The site on this DUF6966 domain-containing protein from Arthrobacter posed a problem of mixed chemistry. Acidic and basic side chains lay close together on its helices and loops, beside small polar residues and exposed hydrocarbon, and a nanobody had to accommodate them all with one surface.

Target: MGKLKWRVLFPWRGNSRARRRVELMTDLSQLNRLLDDCDVRHWPSWASQGLVLLESDEPRGLSHIRRAYGGMGSLNDVILSVRNGHRLAVEDEKAVNDQFRALCSLVYDHTVWLQEDLEGMRLR

Starting nanobody: EVQLVESGGGLVQTGDSLRLSCAASGSLSGVNYMAWFRQAPGKQRELVARVSRRGNINYADFAKVRFTISRDTAKQTVYLQMSSLRPEDTAVYYCAVGIDLRFYWGQGTQVTVSS

Predicted structure:
């Protein structure tokens, strides 16, 4: 007899879900702006596509976002630096990378939560 | 409010080139980037290329070699030069501006590439 996940059985998760979706889109938009301001290649395209998909086809948007985390020269491997050709002041490198890591973590956490919520809603 | 008008689409043959234009009217204040997206029948709208307010250009993987985005800031116009067109490039091409969490879209211009 398999375990039934509690989040499927409690309707108040709908409000929590809507909040997390807005938080995800907000954090992803902020991440996209940070990447653009540093002249990062590739990742702003990924972020923009993710935002559009989240509006039009959320499950595909969540999969698109999560695919950036691991196994493919992942988003987590990016280091923002003047040496790597990015636009930022050398003295700001630590602070900018701390912000970048925080946003990446928030985006990942919201994406995983929303994806697991979708999977829980489909167990029946 | 920003209004976007695309032009330059049409029916072409495999291997041909096309240049799409997107003219923006109204204020671009607050715009993070201008972009081209495309949507083929039965598929999701996908990014082709984008240019940020500071001029940072990014492409989707499929577009990197064959497509070039550029802009004329004086005319508030963004272009998409498409080369070596293939039947799989057949789609409605949309101009978009990204403002915070929202996209504002043009009406689209049809590109059809025959084999």
């Amino acid at each position: 007899m398999g375990k039934l996940k509690w989040r499927v059985l409690f309707p108040w998760r709908g409000n929590s879900r809507a909040r997390r979706r807005v938080e995800l889109m907000t954090d992803l938009s902020q991440l996209n702006r940070l990447l653009d301001d540093c002249d990062v290649r590739h990742w702003p395209s990924w972020a923009s596509q993710g935002l559009v998909l989240l509006e039009s086809d959320e499950p595909r948007g969540l999969s698109h976002i999560r695919r950036a985390y691991g196994g493919m020269g992942s988003l987590n491997d990016v280091i923002l630096s003047v040496r790597n050709g990015h636009r930022l002041a050398v003295e700001d490198e630590k602070a900018v990378n701390d912000q970048f890591r925080a946003l990446c973590s928030l985006v990942y956490d919201h994406t995983v939560w929303l994806q697991e919520d979708l999977e829980g809603m489909r167990l029946r | 409010e920003v209004q976007l008008v695309e032009s330059g689409g049409g029916l072409v043959q495999t291997g041909d080139s096309l240049r799409l234009s997107c003219a923006a009217s109204g204020s671009l204040s607050g715009v993070n980037y201008m972009a081209w997206f495309r949507q083929a029948p039965g598929k999701q709208r996908e990014l082709v290329a984008r240019v940020s307010r500071r001029g940072n250009i990014n492409y989707a993987d499929f577009a990197k070699v064959r497509f070039t985005i550029s802009r004329d800031t004086a005319k508030q116009t963004v272009y998409l030069q498409m080369s070596s067109l293939r039947p799989e490039d057949t789609a409605v091409y949309y101009c978009a501006v990204g403002i915070d969490l929202r996209f504002y879209w043009g009406q689209g211009t049809q590109v059809t590439v025959s084999s």

Every structure and effect described here was computed, and none was confirmed by experiment. Numbering runs sequentially along each chain and follows no antibody scheme. Mutations were always in the binder, and their contact partners always belong to the target.

At the start, the binder's CDR2 faced the target's Asp36 to Ser45 stretch, CDR1 reached Arg33 and Ser48, and CDR3 lay near Met25 and Ser29. Framework residues helped cover the target's Val52.

The first step combined R50E, R53K and L101I. In CDR2, Arg50 had formed a salt bridge with Asp36, hydrogen-bonded to Ser48 and rested on Pro44, while Arg53 paired with Asp37. Leu101 in CDR3 touched Met25. Predicted binding worsened sharply, and no reliable pose emerged. Placing an acid beside the target's Asp36 was a plausible cause, though the three mutations were not separated.

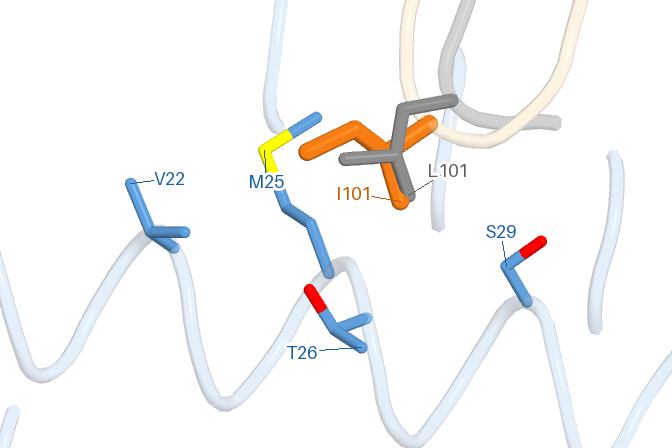
L101I is shown near the target's Val22, Met25, Thr26 and Ser29, with the old side chain gray, the new one orange and target residues blue. Throughout, dashed lines are the polar contacts of just the one model drawn; the text follows the consensus of the predictions, so the two can differ.

D100G replaced a CDR3 aspartate that had a salt bridge to Arg33 and a backbone hydrogen bond to Ser29. Under this mutation, computed affinity fell steeply. The binder's placement became uncertain, perhaps because glycine both removed the charge and loosened the loop.

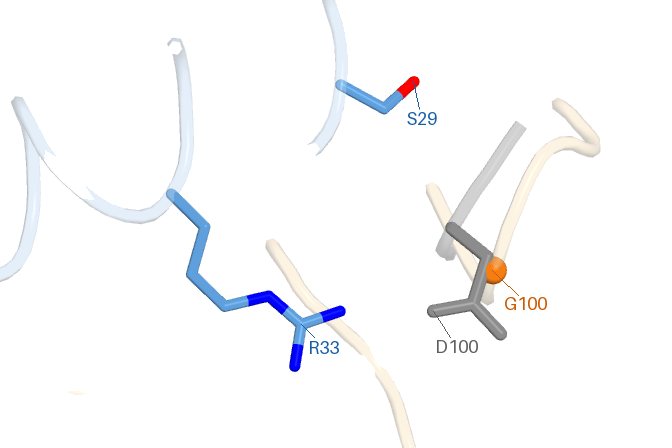
D100G is shown with the target's Ser29 and Arg33.

N56R changed a CDR2 asparagine that lay against Asp39 and hydrogen-bonded to Asp36 and the Val40 backbone. Modelling suggested much poorer binding and gave no dependable pose. Despite the nearby acids, arginine may have been too long for this niche, or repelled by the target's Arg41.

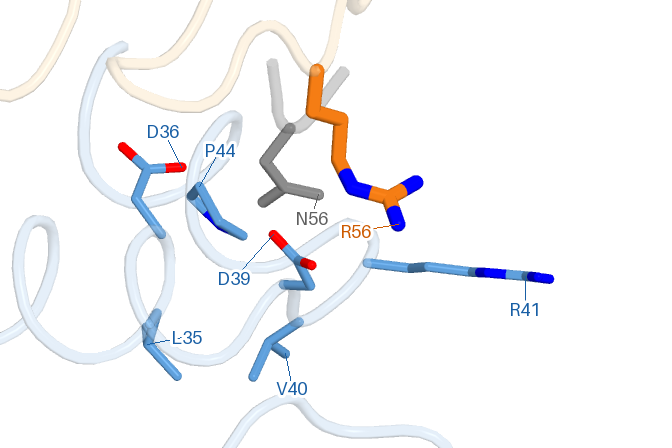
N56R is shown among the target's Asp36, Asp39, Val40 and Arg41.

N58D altered a CDR2 residue that sat against Arg41 and Pro44 and hydrogen-bonded to the His42 backbone. The variant's affinity was estimated to be far higher, and it became the running best. Asp58 kept the hydrogen bond and added a salt bridge to Arg41, so the likely benefit was a complementary charge with little change in shape. The gain came despite lost bonds from the binder's Tyr33 to Ser48 and from Asn56 to Asp36.

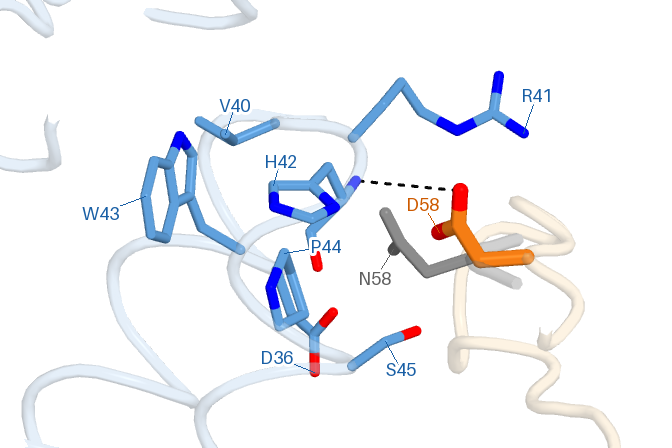
N58D is shown with the target's Arg41, His42, Pro44 and Ser45.

The next step paired I57T with D100G. Ile57 in CDR2 had bonded to Arg41 through its backbone, and Asp100 by then only grazed Arg33. Binding was predicted to be much weaker. Thr57 kept the backbone bond, Gly100 made no lasting contact, and Asp58 lost its bond to His42. The earlier D100G result made glycine the likelier culprit, without clearing threonine.

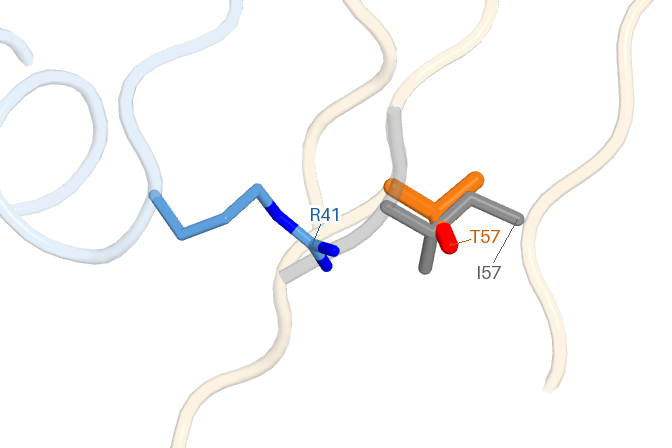
I57T is shown beside the target's Arg41.

N32D, S52T and I57W came together. The binder's Asn32 in CDR1 had leaned on Arg33, Ser52 in CDR2 had brushed Asp36, and Ile57 had its backbone bond to Arg41. Expected affinity dropped a long way, with no trustworthy pose. Added bulk at two CDR2 positions might have crowded the interface.

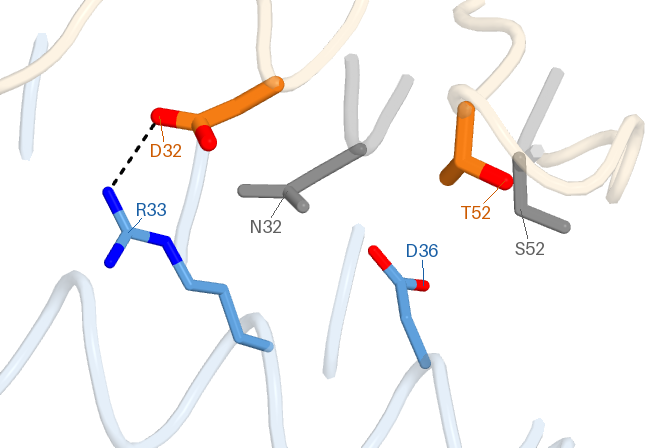
N32D and S52T are shown with the target's Arg33 and Asp36.

N32D was then made alone, at the same contact with Arg33. The calculation suggested essentially unchanged binding, and the mutation was not kept. Asp32 formed a salt bridge with Arg33, but an exposed ion pair may only just repay the water it displaces. This pointed to the CDR2 mutations, or the combination, as the previous step's problem.

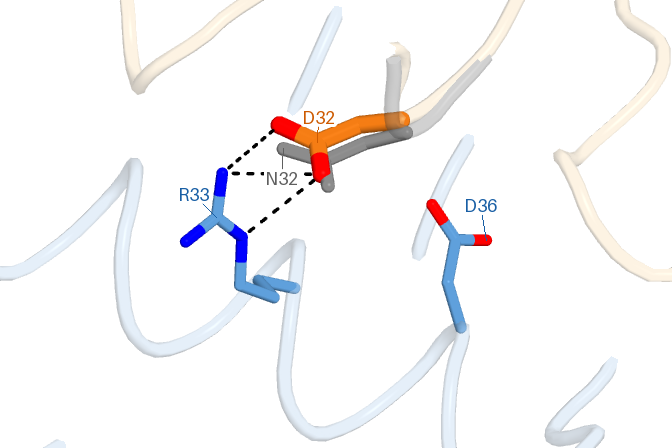
N32D is shown with the target's Arg33 and Asp36.

R50E, on its own, reversed the charge of a residue that paired with Asp36, lay on Pro44 and hydrogen-bonded to Ser48 and the target's Asn32. Estimated affinity was far below that of the running best. Glu50 still bonded to Ser48 and touched Ser45, but the salt bridge was gone. The target's Asp36 apparently needed a positive partner here.

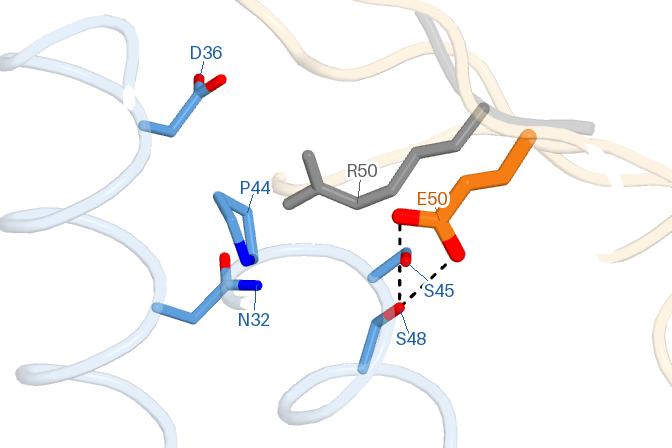
R50E is shown with the target's Asn32, Asp36, Pro44, Ser45 and Ser48.

G98F and L101V both changed CDR3, where Gly98 had no stable contact and Leu101 lay against Ser29 and Gln30. Predicted binding improved, and the pair entered the running best. Phe98 settled on Ser29 and Leu51, Val101 met Met25 and Thr26, and the binder's Tyr33 regained Ser48. Covering more nonpolar surface probably helped, though neither mutation could be credited alone.

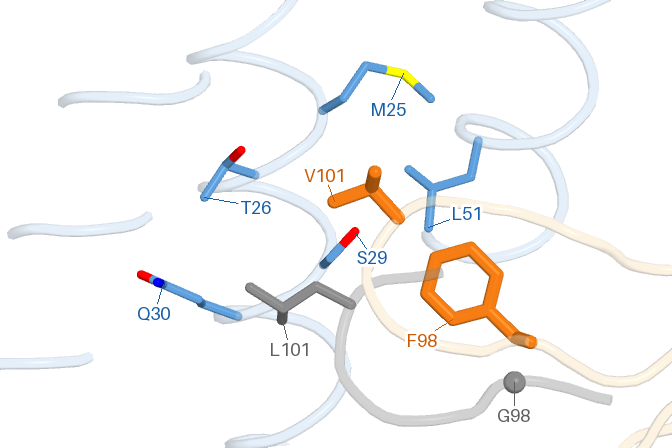
G98F and L101V are shown with the target's Met25, Thr26, Ser29, Gln30 and Leu51.

R50S, Y59F and D100E followed. Arg50 had engaged Asp36, Pro44 and Ser48, while the backbones of Tyr59 in CDR2 and Asp100 bonded to Ser45 and Ser29 respectively. Computed affinity went down heavily, and the pose was unresolved. Losing arginine's charge and reach was the readiest explanation, although the two milder substitutions could have contributed.

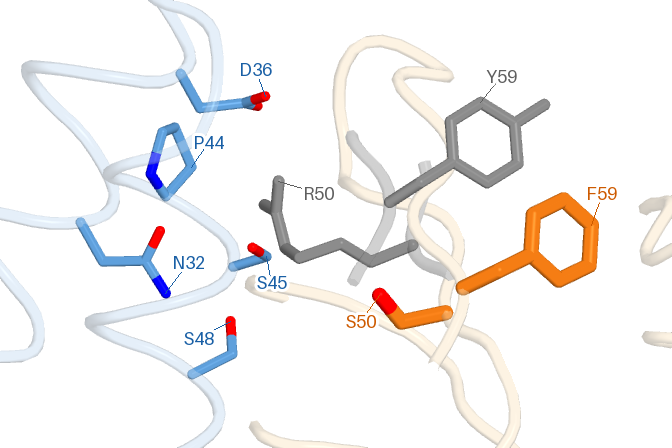
R50S and Y59F are shown with the target's Asp36, Pro44, Ser45 and Ser48.

F103V shrank a CDR3 side chain that covered Leu51 and Val52. The prediction was for much poorer binding. Val103 only skimmed Glu55, and several CDR2 contacts rearranged. Valine was presumably too short to shield the hydrophobic patch as the ring had.

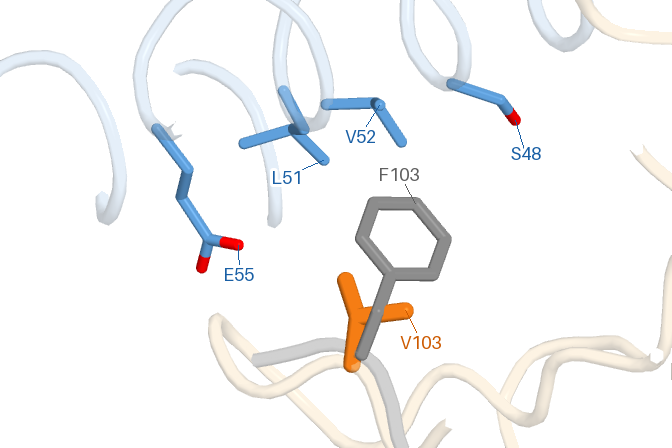
F103V is shown with the target's Leu51, Val52 and Glu55.

D100G returned on the newer background, where Asp100 had only its backbone bond to Ser29. Estimated affinity was again far below that of the running best. Gly100 scarcely reached Ser29, and the binder's Arg54 lost its salt bridge to Asp37. Since glycine was costly even when Asp100 had no salt bridge to lose, added loop flexibility seemed the better explanation.

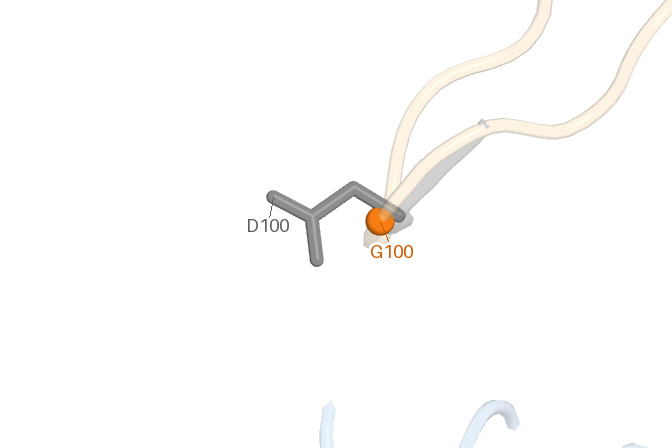
D100G is shown with no target residue close enough to be drawn.

R50N, S52R and I57E all fell in CDR2. Arg50 had held Asp36, Pro44 and Ser48, Ser52 had rested on Asp36, and Ile57 had lightly touched Arg41. Modelled binding worsened greatly, with no convincing pose. An arginine at position 52 apparently could not replace the one at 50 in this combination.

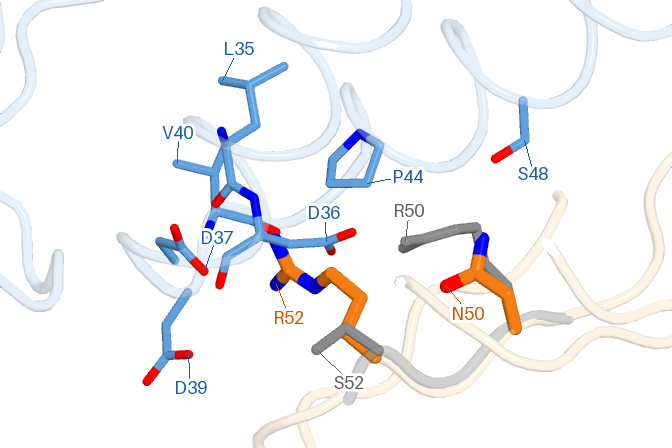
R50N and S52R are overlaid on the earlier design's pose, near the target's Asp36, Asp37, Pro44 and Ser48.

N32D, Y33F and R53Q made up the next step. The binder's Asn32 had hydrogen-bonded to Arg33, Tyr33 in CDR1 had touched and bonded to Ser48, and Arg53 sat near the like charge of Arg33. Predicted affinity went up, and all three were carried forward. Asp32 paired with Arg33, Phe33 lay across Ser48 and Leu51, and Gln53 had no persistent contact. The Arg54 bridge to Asp37 and the Asp100 bond to Ser29 disappeared. Relieved repulsion and better cover of Leu51 were plausible reasons, since N32D alone had been neutral on an earlier background.

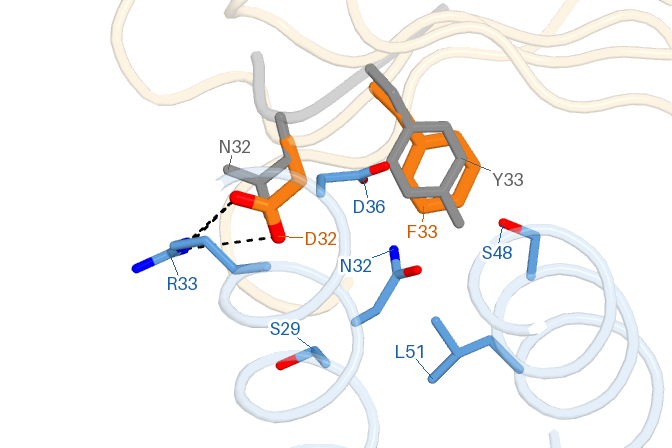
N32D and Y33F are shown with the target's Arg33, Asp36, Ser48 and Leu51.

R50L put hydrocarbon in place of the arginine that met Asp36, Pro44 and Ser48. The computation indicated much poorer binding. Leu50 touched only Ser48, the pose shifted, and framework contacts with Ser45, Gln49 and Leu53 were lost. As with glutamate, the missing positive charge probably mattered, and Arg50 may also have fixed the binder's orientation.

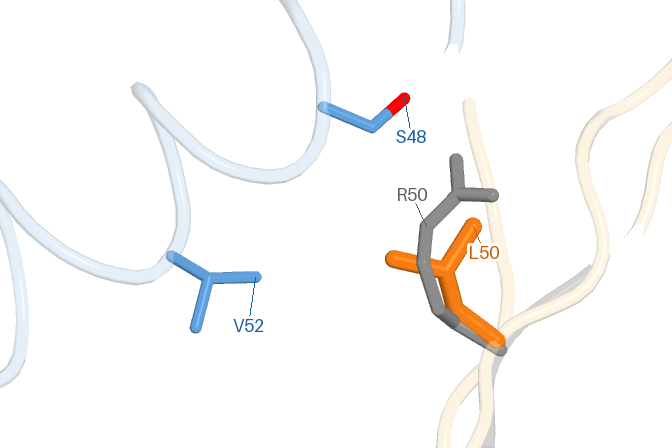
R50L is shown in an overlay with the target's Ser48 and Val52.

F33N, R54W and D58T were tried together. Phe33 had covered Ser48 and Leu51, and Arg54 in CDR2 had paired with Asp39 while lying against Arg87. Asp58 had nestled among Arg41, His42, Pro44 and Ser45, hydrogen-bonding to His42 and Ser45. Estimated affinity was far lower than that of the running best, and no pose was credible. With a ring and two charges removed at once, the cause could not be assigned.

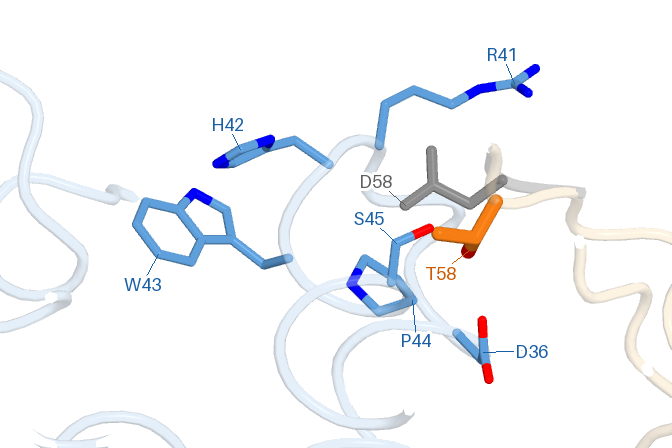
D58T is overlaid on the earlier design's pose, near the target's Arg41, His42, Pro44 and Ser45.

D32P, R54V and Y59V replaced the binder's salt-bridge partners for Arg33 and Asp39, along with the tyrosine whose backbone bonded to Ser45. Predicted binding deteriorated markedly. Pro32 made only glancing contact with Arg33 and Asp36, Val54 with Asp36 and Asp37, and Val59 with Ser45. The nonpolar replacements probably offered too little to this polar surface.

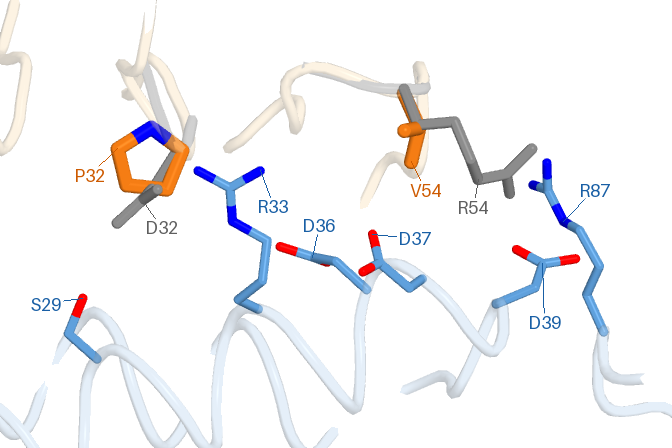
D32P and R54V are shown with the target's Arg33, Asp36, Asp37 and Asp39.

R54K and D58E preserved both charges, at the arginine between Asp39 and Arg87 and the aspartate set against Arg41 through Ser45. Computed affinity went down, though less severely than in the other losses. Lys54 kept the Asp39 bridge and Glu58 formed one with Arg41, while the binder's Asn56 lost its hold on the Asp36 side chain. The contacts did not clearly explain the decline.

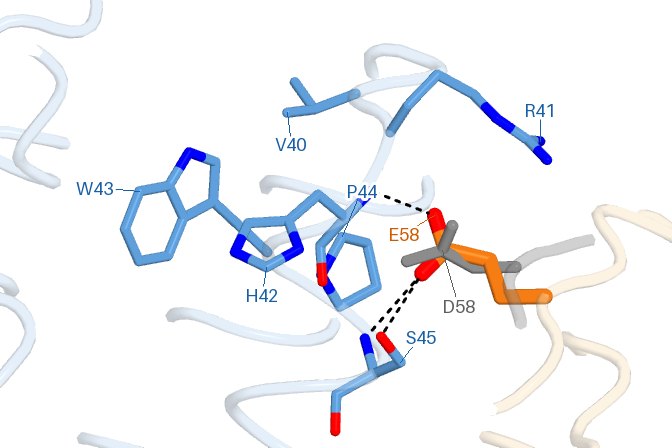
D58E is shown with the target's Arg41, His42, Pro44 and Ser45.

The best design overall carried N32D, Y33F, R53Q, N58D, G98F and L101V. It had a confidently modelled interface and was predicted to bind far better than the start.

Final nanobody: EVQLVESGGGLVQTGDSLRLSCAASGSLSGVDFMAWFRQAPGKQRELVARVSQRGNIDYADFAKVRFTISRDTAKQTVYLQMSSLRPEDTAVYYCAVFIDVRFYWGQGTQVTVSS

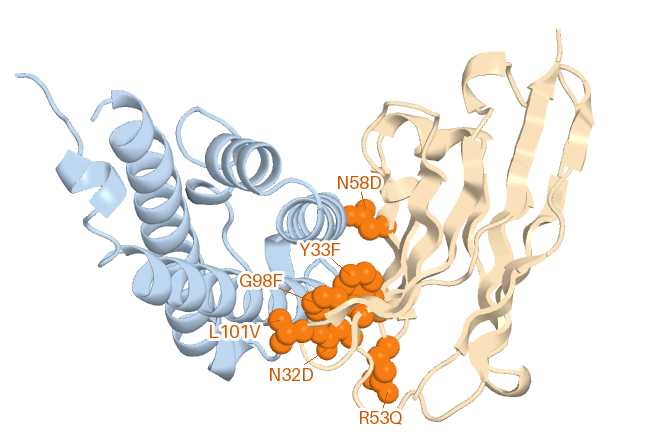
The final complex is shown with the target pale blue, the binder pale orange and side chains that differ from the start as orange spheres.

The predictions favored a binder that matched charge and size in CDR2. That meant arginine at position 50 for the target's Asp36, the compact Asn56 beside Asp39 and Val40, and aspartate at 58 against the Arg41 to Ser45 stretch. Arg54 opposite Asp39 and Asp32 opposite Arg33 belonged to the best design, though neither was shown to help on its own.

On the hydrophobic side, the predictions favored a large ring at binder position 103 over the target's Leu51 and Val52, with framework Phe37 and Trp105 also covering Val52. Phe33, Phe98 and Val101 extended this cover toward Met25, but were supported only in combinations. The changes to avoid were removing Arg50, putting arginine at 56, shrinking Phe103 and placing glycine at 100, even where that position hardly touched the target.